Antibody design against a DUF1722 domain-containing protein

How does an antibody cover a surface that is partly oily and partly charged? This mostly helical site on a DUF1722 domain-containing protein mixes prolines, leucines and aromatic rings with glutamates, lysines and amides. Burying nonpolar atoms is generally favorable, while polar groups taken out of water need new partners.

The target sequence is: MIRTNRLEMARNVYAIINRYHEPGNHRRSLRKVWQHYVYPIYPMSLRTMMELLRIAREHQSPGEIPPGLYPLFEEWDKKRTPYTI

The starting antibody Fv is: VH: EVQLVESGPALVKPTQTLTLTCSFSGFSVSTSGLFASWIRQPPGKALEWLALINSGRSTTYITYSSSLKTRLTISKDTSKSQVVLTMTNMDPVDTATYYCARIAVISSPSALALDLWGRGTLVTVSS VL: QPVLTQPPSASGTPGQRVTISCSGSSSNIGFPIFSWYQQVPGTAPKLLIYGNSNRASGVPDRFSGSKSATSASLAISGLQSEDEADYYCAALYLGRNLLVVFGGGTKLTVL

Modelled complex:
């Protein structure tokens, strides 16, 4: 198993979820965040994403944002998804 | 019409520094997708990725090909809608067509790709 | 640095289906996003497939892409003489760093 690359992807997904998921907010549910923010850069099933989140939590990944995500966060923080406008 | 246009010298002498400019027309650098990238292709040979730089206003993010990292510098000038590549200590083996390209999130369905390429500029390295 | 291996050439007759493989040679490839580019001699590459399997705008549906683990495949059904070109796979790796890797290219000949 290539743990380093899989773990880095899990950390990226975890950082995305931590930034945009809002429990109790229908517009920012896990499914919505997966659909709008995770899928465009990691075309994976929701089930696969949930497995990566479990992996990231088990390794207690720090809250550090991977530098490659900053351009994506800048684009997404304008309240738009990559495919809706 | 949206275009990327490469410019720079057609001929460079060995040991000189190459400077190439990618100009964005029909759109601004700040709205031109996520990254600008340089790729080269020696005559009759494969594409080789060189570098990328983010095109937006966030903290500058750059990555380089590991094999050429010590010779490459990429920068952007958002006021001129340009991205610049500098490559030091040119050698005849660096003779190639140099392309700039955009990396963007392509909608419906969304994913990253090099969706827009310039026509390329041939750089010959010869004494 | 990851390496993507493609067969140097491929061929078929008009109407046939041809596949071009793209395989990672390093166990440290991660989770790549594959794309495919067509290059007619003397021109810049053109995007065909992105996100492993999605056709770019204007690309006929006889072109299709697929992914299996760290490998990708481009298929061209109903082969036409205009499909004669060089085909490159590329992988984007968004791990600690964003990296782009191209395969060595495949020259497709239509017989």
């Amino acid at each position: 198993m290539i743990r380093t690359n899989r773990l880095e992807m899990a950390r990226n997904v975890y950082a995305i979820i931590n930034r945009y998921h809002e429990p109790g907010n229908h517009r920012r549910s896990l499914r919505k965040v997966w659909q709008h923010y995770v899928y465009p850069i990691y075309p994976m099933s929701l089930r696969t994403m949930m497995e990566l989140l479990r992996i990231a939590r088990e390794h207690q990944s720090p809250g550090e944002i991977p530098p490659g995500l900053y351009p994506l966060f800048e684009e997404w923080d304008k309240k738009r998804t990559p495919y809706t406008i | 019409e949206v275009q990327l246009v490469e410019s720079g010298p057609a001929l460079v002498k060995p040991t000189q520094t190459l400077t190439l400019t990618c100009s964005f027309s029909g759109f601004s650098v700040s709205t031109s997708g996520l990254f600008a990238s340089w790729i080269r292709q020696p005559p009759g040979k494969a594409l080789e990725w060189l570098a990328l730089i983010n095109s937006g206003r966030s903290t500058t993010y750059i990555t380089y090909s590991s094999s050429l990292k010590t010779r490459l510098t990429i920068s952007k000038d958002t006021s001129k809608s340009q991205v610049v590549l500098t490559m030091t200590n040119m050698d005849p083996v660096d003779t190639a067509t140099y392309y700039c390209a955009r990396i963007a999130v392509i909608s419906s369905p969304s994913a990253l790709a090099l969706d827009l390429w310039g026509r390329g500029t041939l750089v010959t390295v010869s004494s | 640095q990851p390496v993507l291996t493609q067969p140097p050439s491929a061929s078929g007759t008009p109407g046939q289906r041809v596949t071009i493989s793209c395989s990672g040679s390093s166990s440290n490839i991660g989770f790549p996003i594959f794309s495919w580019y067509q290059q007619v001699p003397g021109t810049a590459p053109k995007l065909l497939i992105y996100g492993n399997s999605n056709r770019a705008s204007g690309v006929p549906d006889r072109f299709s892409g697929s992914k299996s683990a760290t490998s990708a495949s481009l298929a061209i059904s109903g082969l036409q003489s205009e499909d004669e070109a060089d085909y490159y796979c590329a992988a984007l790796y968004l791990g600690r760093n964003l990296l782009v890797v191209f395969g060595g290219g495949t020259k497709l000949t239509v017989l």

Every structure and effect reported here comes from computational prediction, not measurement. Antibody residues are marked HC (heavy chain) or LC (light chain), and unmarked residues belong to the target. Numbering is sequential along each chain. Each candidate is made from, and compared with, the best design so far, called the reference.

Problem 1. Is A to G at HC position 111 worth pursuing for binding? Solution. Not on its own; predicted binding is about unchanged. This CDR-H3 residue only grazes P40, with or without its methyl group. Elsewhere, LC I33 settles against P43, and LC R96 no longer sits close to the similarly charged R11. The starting design remains the reference.

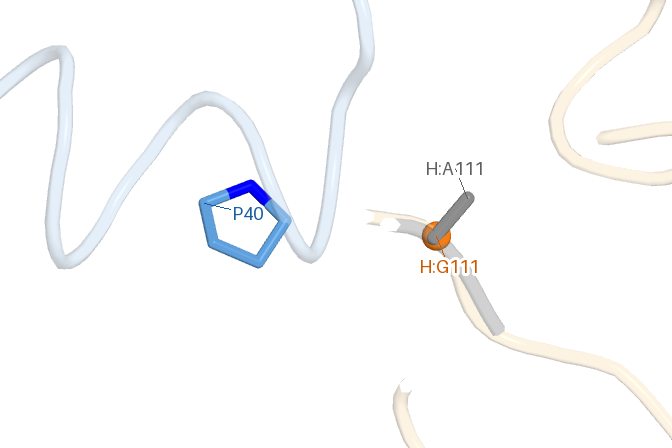
A to G at HC position 111 beside P40, with the old side chain gray, the new one orange and the target blue. Throughout, dashed lines are the polar contacts of just the one model drawn; the description keeps to bonds found in a majority of the models.

Problem 2. Does A to P at HC position 111 give a stronger or weaker binder than the reference? Solution. Neither; the prediction puts it about on par. Where alanine brushed P40, the proline ring rests on Y39 and P43. The antibody repositions, bringing HC P109 against Q35 and Y39 and forming a hydrogen bond between the backbones of HC L112 and P40. However, LC L94 loses its backbone bond to N12, and LC R96 its salt bridge with E8. Gains and losses may cancel, and the change is not kept.

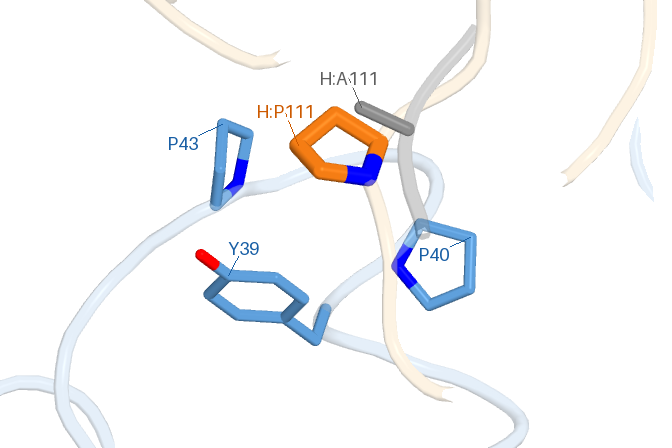
A to P at HC position 111, with Y39, P40 and P43.

Problem 3. Would G to N at LC position 51 count as an affinity-maturing change? Solution. No, it is predicted to erode affinity and is dropped. This CDR-L2 glycine has no consistent contact with the target, and the candidate cannot be placed reliably, so contacts offer no explanation. The loop may need glycine's small size or backbone freedom.

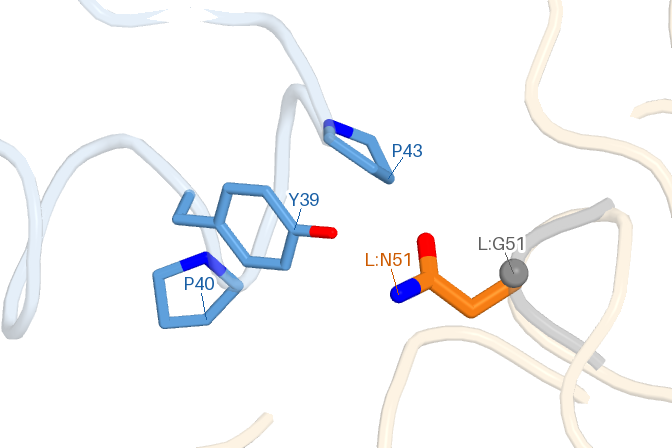
G to N at LC position 51, overlaid on the reference pose near Y39, P40 and P43.

Problem 4. A candidate combines A to G at HC position 111 with L to I at LC position 94, G to S at LC 95 and L to I at LC 98. How does it stack up against the reference? Solution. Ahead in predicted binding, and it becomes the reference. In CDR-L3, LC L94 leaned on Y42. Isoleucine, branched nearer the backbone, nestles among I41, Y42, P66 and L69 and keeps the backbone hydrogen bond to Y42. LC I98 newly meets G68, while HC G111 still only skims P40. As the antibody resettles, HC F35 moves from P71 to L72, HC V105 reaches W76, and HC L112 bonds to the P40 backbone. The added nonpolar contact seems to outweigh losing the bonds from LC 94 and LC 95 to N12 and the E8 salt bridge, though this candidate isolates no single change.

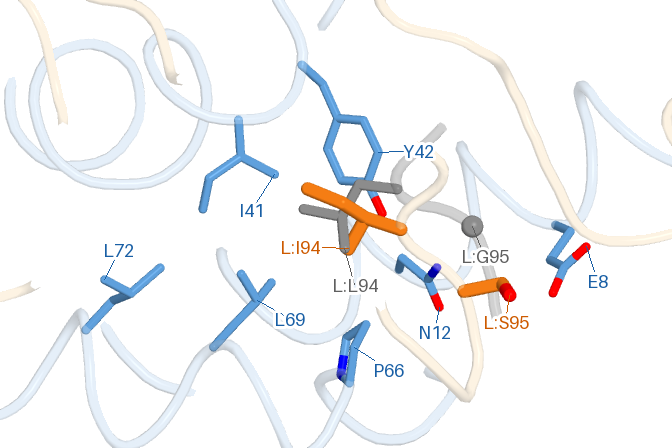
L to I at LC position 94 and G to S at LC 95, with E8, N12, I41, Y42, P66 and L69.

Problem 5. How would you rate N to R at HC position 54, L to M at HC 112, I to M at LC 29 and R to S at LC 96, taken together? Solution. Very harmful to predicted binding, so none is kept. In the reference, HC N54 lies against P71 and HC L112 against I41 and L72, while both LC residues are peripheral. Bulky, charged arginine or flexible methionine might disturb those nonpolar contacts, but no dependable pose emerges to show it.

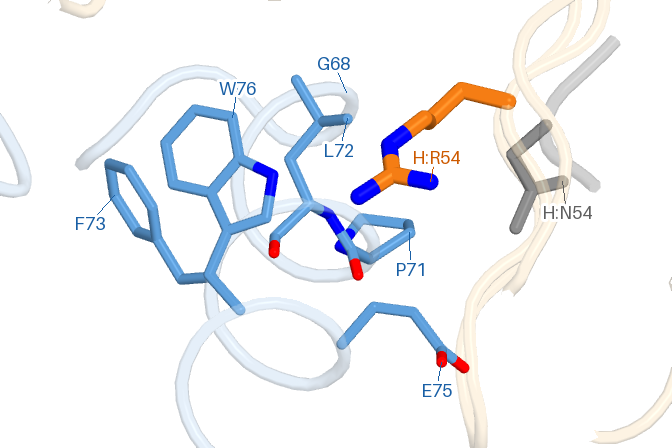
N to R at HC position 54, overlaid on the reference pose near P71, L72, E75 and W76.

Problem 6. Is a candidate with N to G at HC position 54, S to N at HC 58, I to H at LC 29 and R to L at LC 96 worth pursuing? Solution. No, it is expected to bind far worse. Glycine removes the CDR-H2 side chain that rested on P71. The other residues made only glancing contacts: HC S58 with P71 and E74, LC I29 with N5 and E8, and LC R96 with E8 and P67. The new placement is uncertain, leaving the cause unresolved.

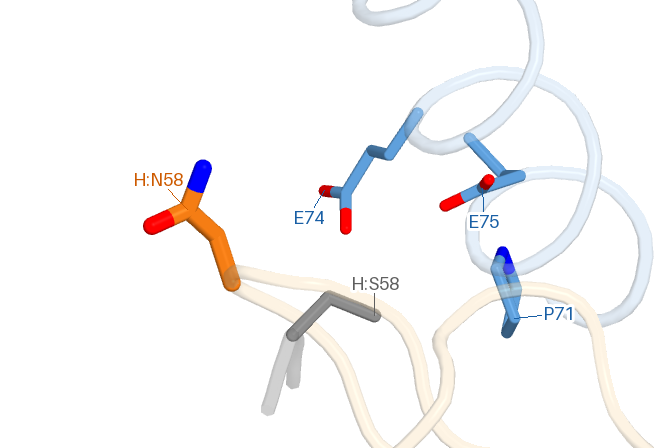
S to N at HC position 58, with P71, E74 and E75.

Problem 7. Does I to L at LC position 94 make a stronger or weaker binder than the reference? Solution. Weaker, by prediction. Leucine keeps the I41 contact and the backbone bond to Y42, but no longer fits closely against Y42, P66 or L69. The bond between HC L112 and P40 also goes. Since these side chains are isomers, shape probably makes the difference. Isoleucine stays.

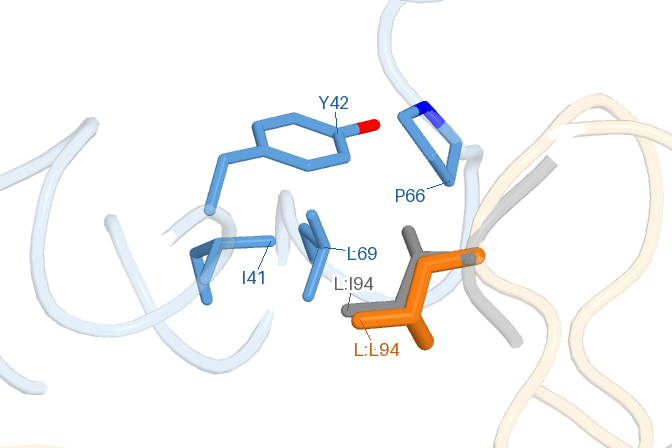
I to L at LC position 94, with I41, Y42, P66 and L69.

Problem 8. Would I to L at HC position 103 be considered affinity-maturing? Solution. Yes, computed affinity improves, and this candidate is the new reference. Neither residue makes lasting contact with the target, so contacts do not explain the gain. An effect on the shape of CDR-H3 is one possibility.

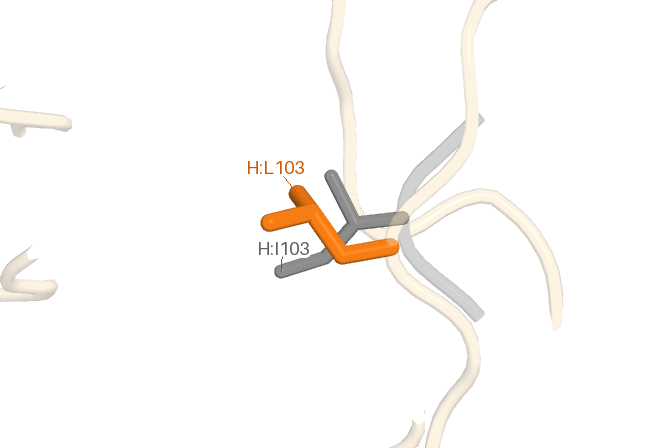
I to L at HC position 103, with no target residue near enough to draw.

Problem 9. With HC L103 in place, how does I to L at LC position 94 stack up against the reference? Solution. Behind it in modelled binding, so isoleucine stays again. This time leucine holds on to both I41 and Y42, but it still misses P66 and L69. That loss is common to both reversions, suggesting that isoleucine's value lies in bridging these two stretches of the target.

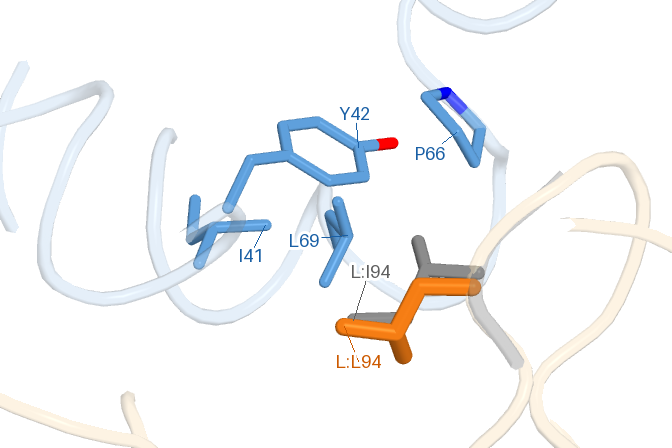
I to L at LC position 94, among I41, Y42, P66 and L69.

Problem 10. How would you rate S to N at HC position 32, F to L at HC 35, V to A at HC 105 and S to L at HC 107 together? Solution. Most likely very harmful: predicted binding falls steeply, and the reference stands. HC F35 covered L72 and HC V105 met W76, whereas the serines made little or no contact. Shrinking both hydrophobic side chains could leave gaps, although the candidate's pose is too uncertain to confirm this.

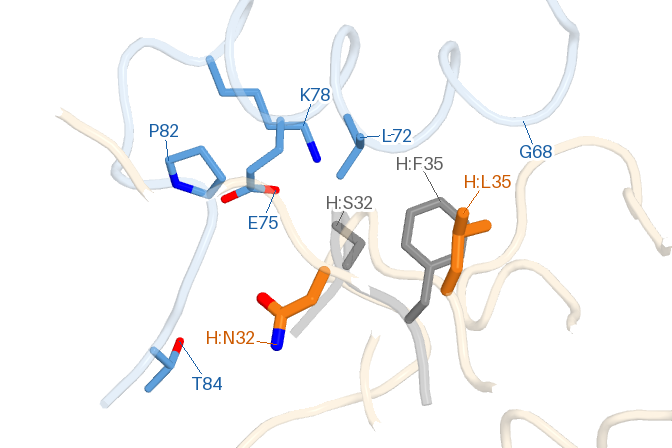
S to N at HC position 32 and F to L at HC 35, with G68, L72, E75 and K78.

Problem 11. Is G to P at HC position 111 worth pursuing for binding? Solution. Yes, it is predicted to bind far better and becomes the reference. Glycine hardly reached P40, while proline lays its ring against Y39 and P43 and may stiffen CDR-H3. The HC G33 backbone gains a hydrogen bond to W76, and HC S58 gains contact with P71 and a backbone bond to E75. Packing of HC S110 against P40 and of HC L112 against L72 is lost. Proline reached the same partners in candidate 2 without benefit, so its value apparently depends on the changes adopted since.

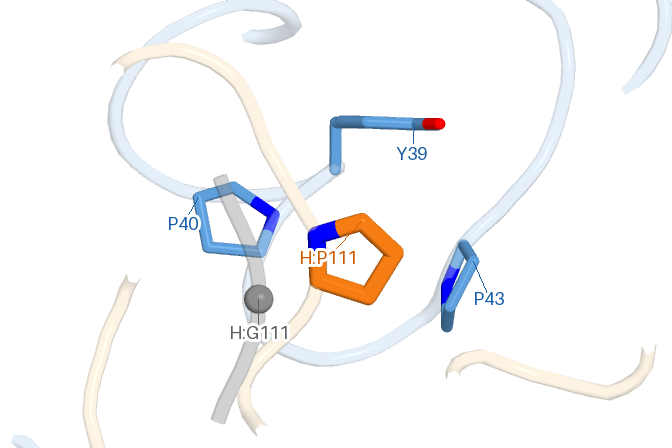
G to P at HC position 111, with Y39, P40 and P43.

Problem 12. Does G to I at HC position 33 give a stronger or weaker binder? Solution. Much weaker in the prediction, so glycine is retained. Its backbone hydrogen bond to W76 disappears, and isoleucine finds no stable partner. HC L112 also parts from I41, and LC F31 from R6. A branched side chain may distort CDR-H1 enough to disturb distant contacts.

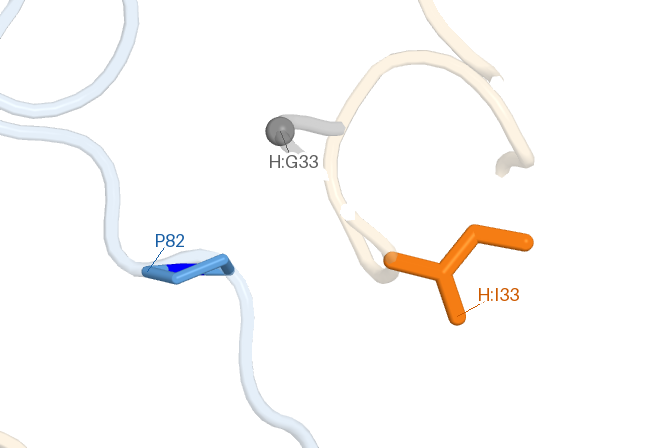
G to I at HC position 33 near P82, with the reference antibody overlaid on the new pose.

Problem 13. Would G to P at LC position 51 mature affinity? Solution. No, it sharply erodes predicted affinity and is discarded. Proline presses against P43, which glycine only brushed, but HC S58 loses its packing with E75 and LC G30 its backbone bond to N5. Asparagine also fared poorly here, which supports a need for glycine's compactness or flexibility.

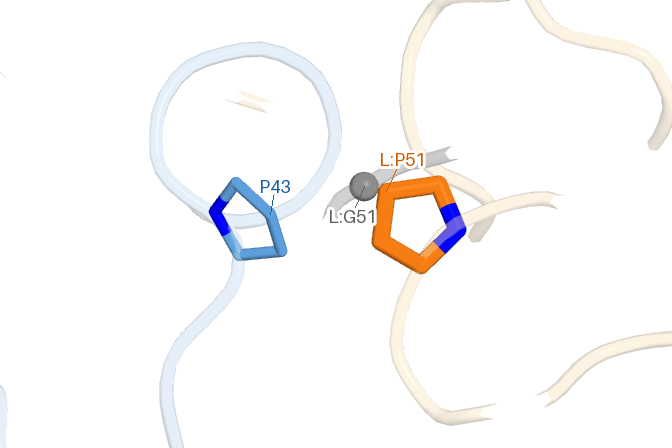
G to P at LC position 51, beside P43.

Problem 14. How does a candidate with F to Y at HC position 35, N to L at HC 54, V to Y at HC 105 and P to L at HC 109 compare with the reference? Solution. It falls behind in predicted binding and is set aside. Locally, each change adds something. HC Y35 keeps L72 and bonds to the P71 backbone, and HC L54 sits more firmly on P71. HC Y105 adds contact with E75 and a hydrogen bond to W76, and HC L109 reaches W34 as well as Q35. Yet the antibody moves: HC G33 trades its backbone bond from W76 to E75, while HC S58 trades its own from E75 to E74 and leaves P71. The added bulk may push these loops out of a better arrangement.

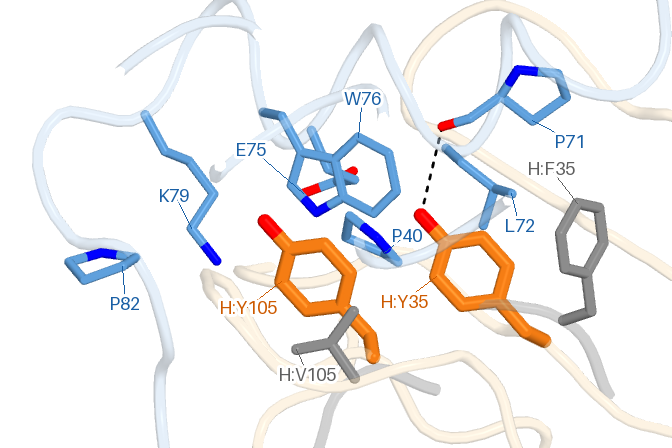
V to Y at HC position 105 and F to Y at HC 35, with P71, L72, E75 and W76.

Problem 15. How would you rate F to D at HC position 35 combined with I to A at LC 29, I to L at LC 33 and N to Q at LC 54? Solution. Very harmful to computed binding, and none is adopted. Aspartate scarcely reaches L72, which phenylalanine covered. LC A29 loses a faint contact with N5, LC L33 preserves contact with P43, and LC Q54 gains a hydrogen bond to Y39. The complex rearranges, breaking the backbone bonds from HC G33 to W76 and HC S58 to E75. A charge beside nonpolar L72 is a plausible cause, but it is not tested alone.

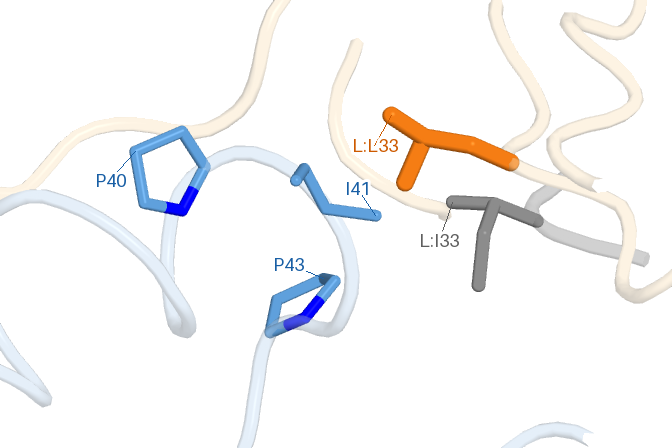
I to L at LC position 33, with P40, I41 and P43.

Problem 16. Is Y to R at HC position 61 worth pursuing? Solution. No, it is expected to bind worse, so tyrosine stays. Its ring in CDR-H2 lies over P67 and G68. Arginine instead bonds to the P67 backbone and stretches along G68, Y70 and P71. Despite gains elsewhere, including a bond from LC N54 to Y39, the backbone bonds from HC G33 to W76 and HC S58 to E75 are again lost. The flat ring may position the heavy chain better.

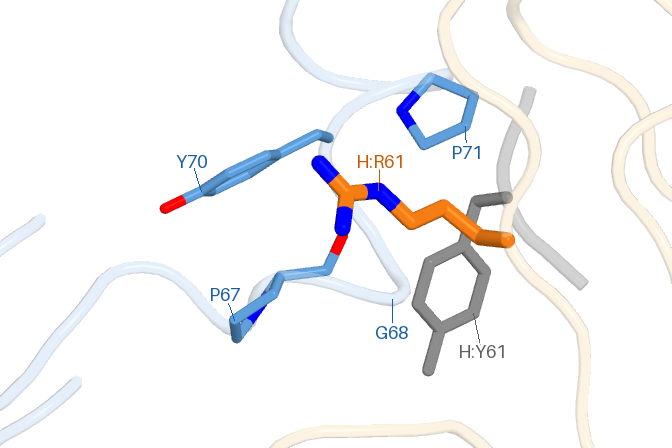
Y to R at HC position 61, with P67, G68, Y70 and P71.

Problem 17. Does R to S at HC position 57 make a stronger or weaker binder? Solution. Neither; predicted binding is roughly level, and the reference is kept. The backbone hydrogen bond to E75 survives, and serine adds a bond to K78 with no evident benefit. This CDR-H2 position probably contributes mainly through its backbone.

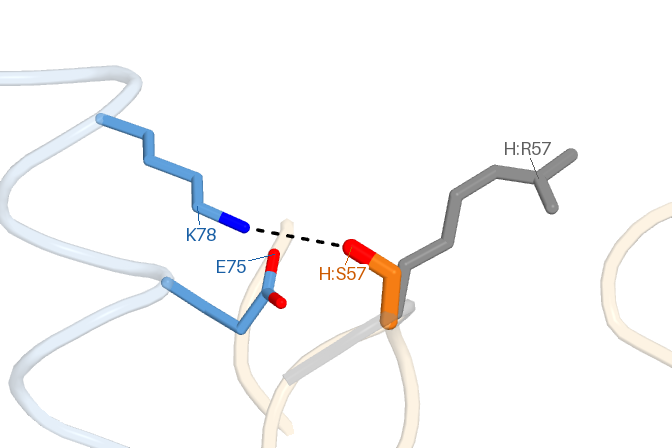
R to S at HC position 57, with E75 and K78.

The best design overall is candidate 11, with a confidently modelled interface and far better predicted binding than the start. It carries I to L at HC position 103, A to P at HC 111, L to I at LC 94, G to S at LC 95 and L to I at LC 98.

Its sequence is: VH: EVQLVESGPALVKPTQTLTLTCSFSGFSVSTSGLFASWIRQPPGKALEWLALINSGRSTTYITYSSSLKTRLTISKDTSKSQVVLTMTNMDPVDTATYYCARLAVISSPSPLALDLWGRGTLVTVSS VL: QPVLTQPPSASGTPGQRVTISCSGSSSNIGFPIFSWYQQVPGTAPKLLIYGNSNRASGVPDRFSGSKSATSASLAISGLQSEDEADYYCAALYISRNILVVFGGGTKLTVL

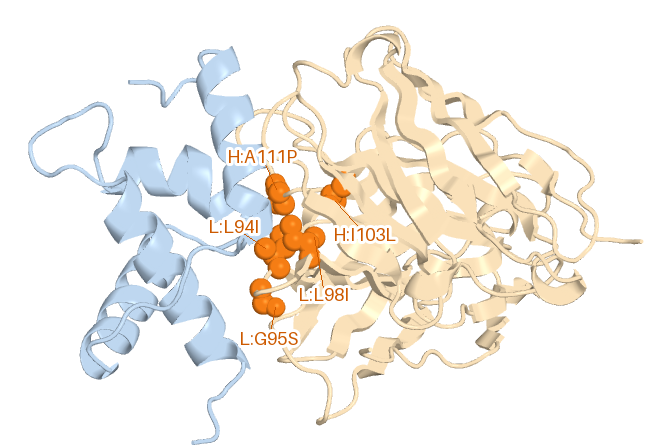
The final complex, with the target pale blue, the antibody pale orange and side chains that differ from the start as orange spheres.

What does this target want from a binder? The predictions favor nonpolar side chains of the appropriate shape. The clearest cases are isoleucine at LC 94, spanning I41, Y42, P66 and L69, and proline at HC 111 against Y39 and P43, provided the other retained changes are present. Single changes also support tyrosine at HC 61 and, away from the target, leucine at HC 103. HC F35 on L72, HC V105 on W76, HC L112 on I41 and LC I98 on G68 extend the nonpolar surface, though their individual worth is untested. Around it, the favored arrangement keeps backbone hydrogen bonds from HC G33 to W76, HC R57 and HC S58 to E75, HC L112 to P40 and LC I94 to Y42.

The predictions argue against replacing the glycines at HC 33 and LC 51 and, less directly, against shrinking or charging HC F35. They also discourage larger side chains that gain local contacts at the expense of the backbone bonds to E75 and W76.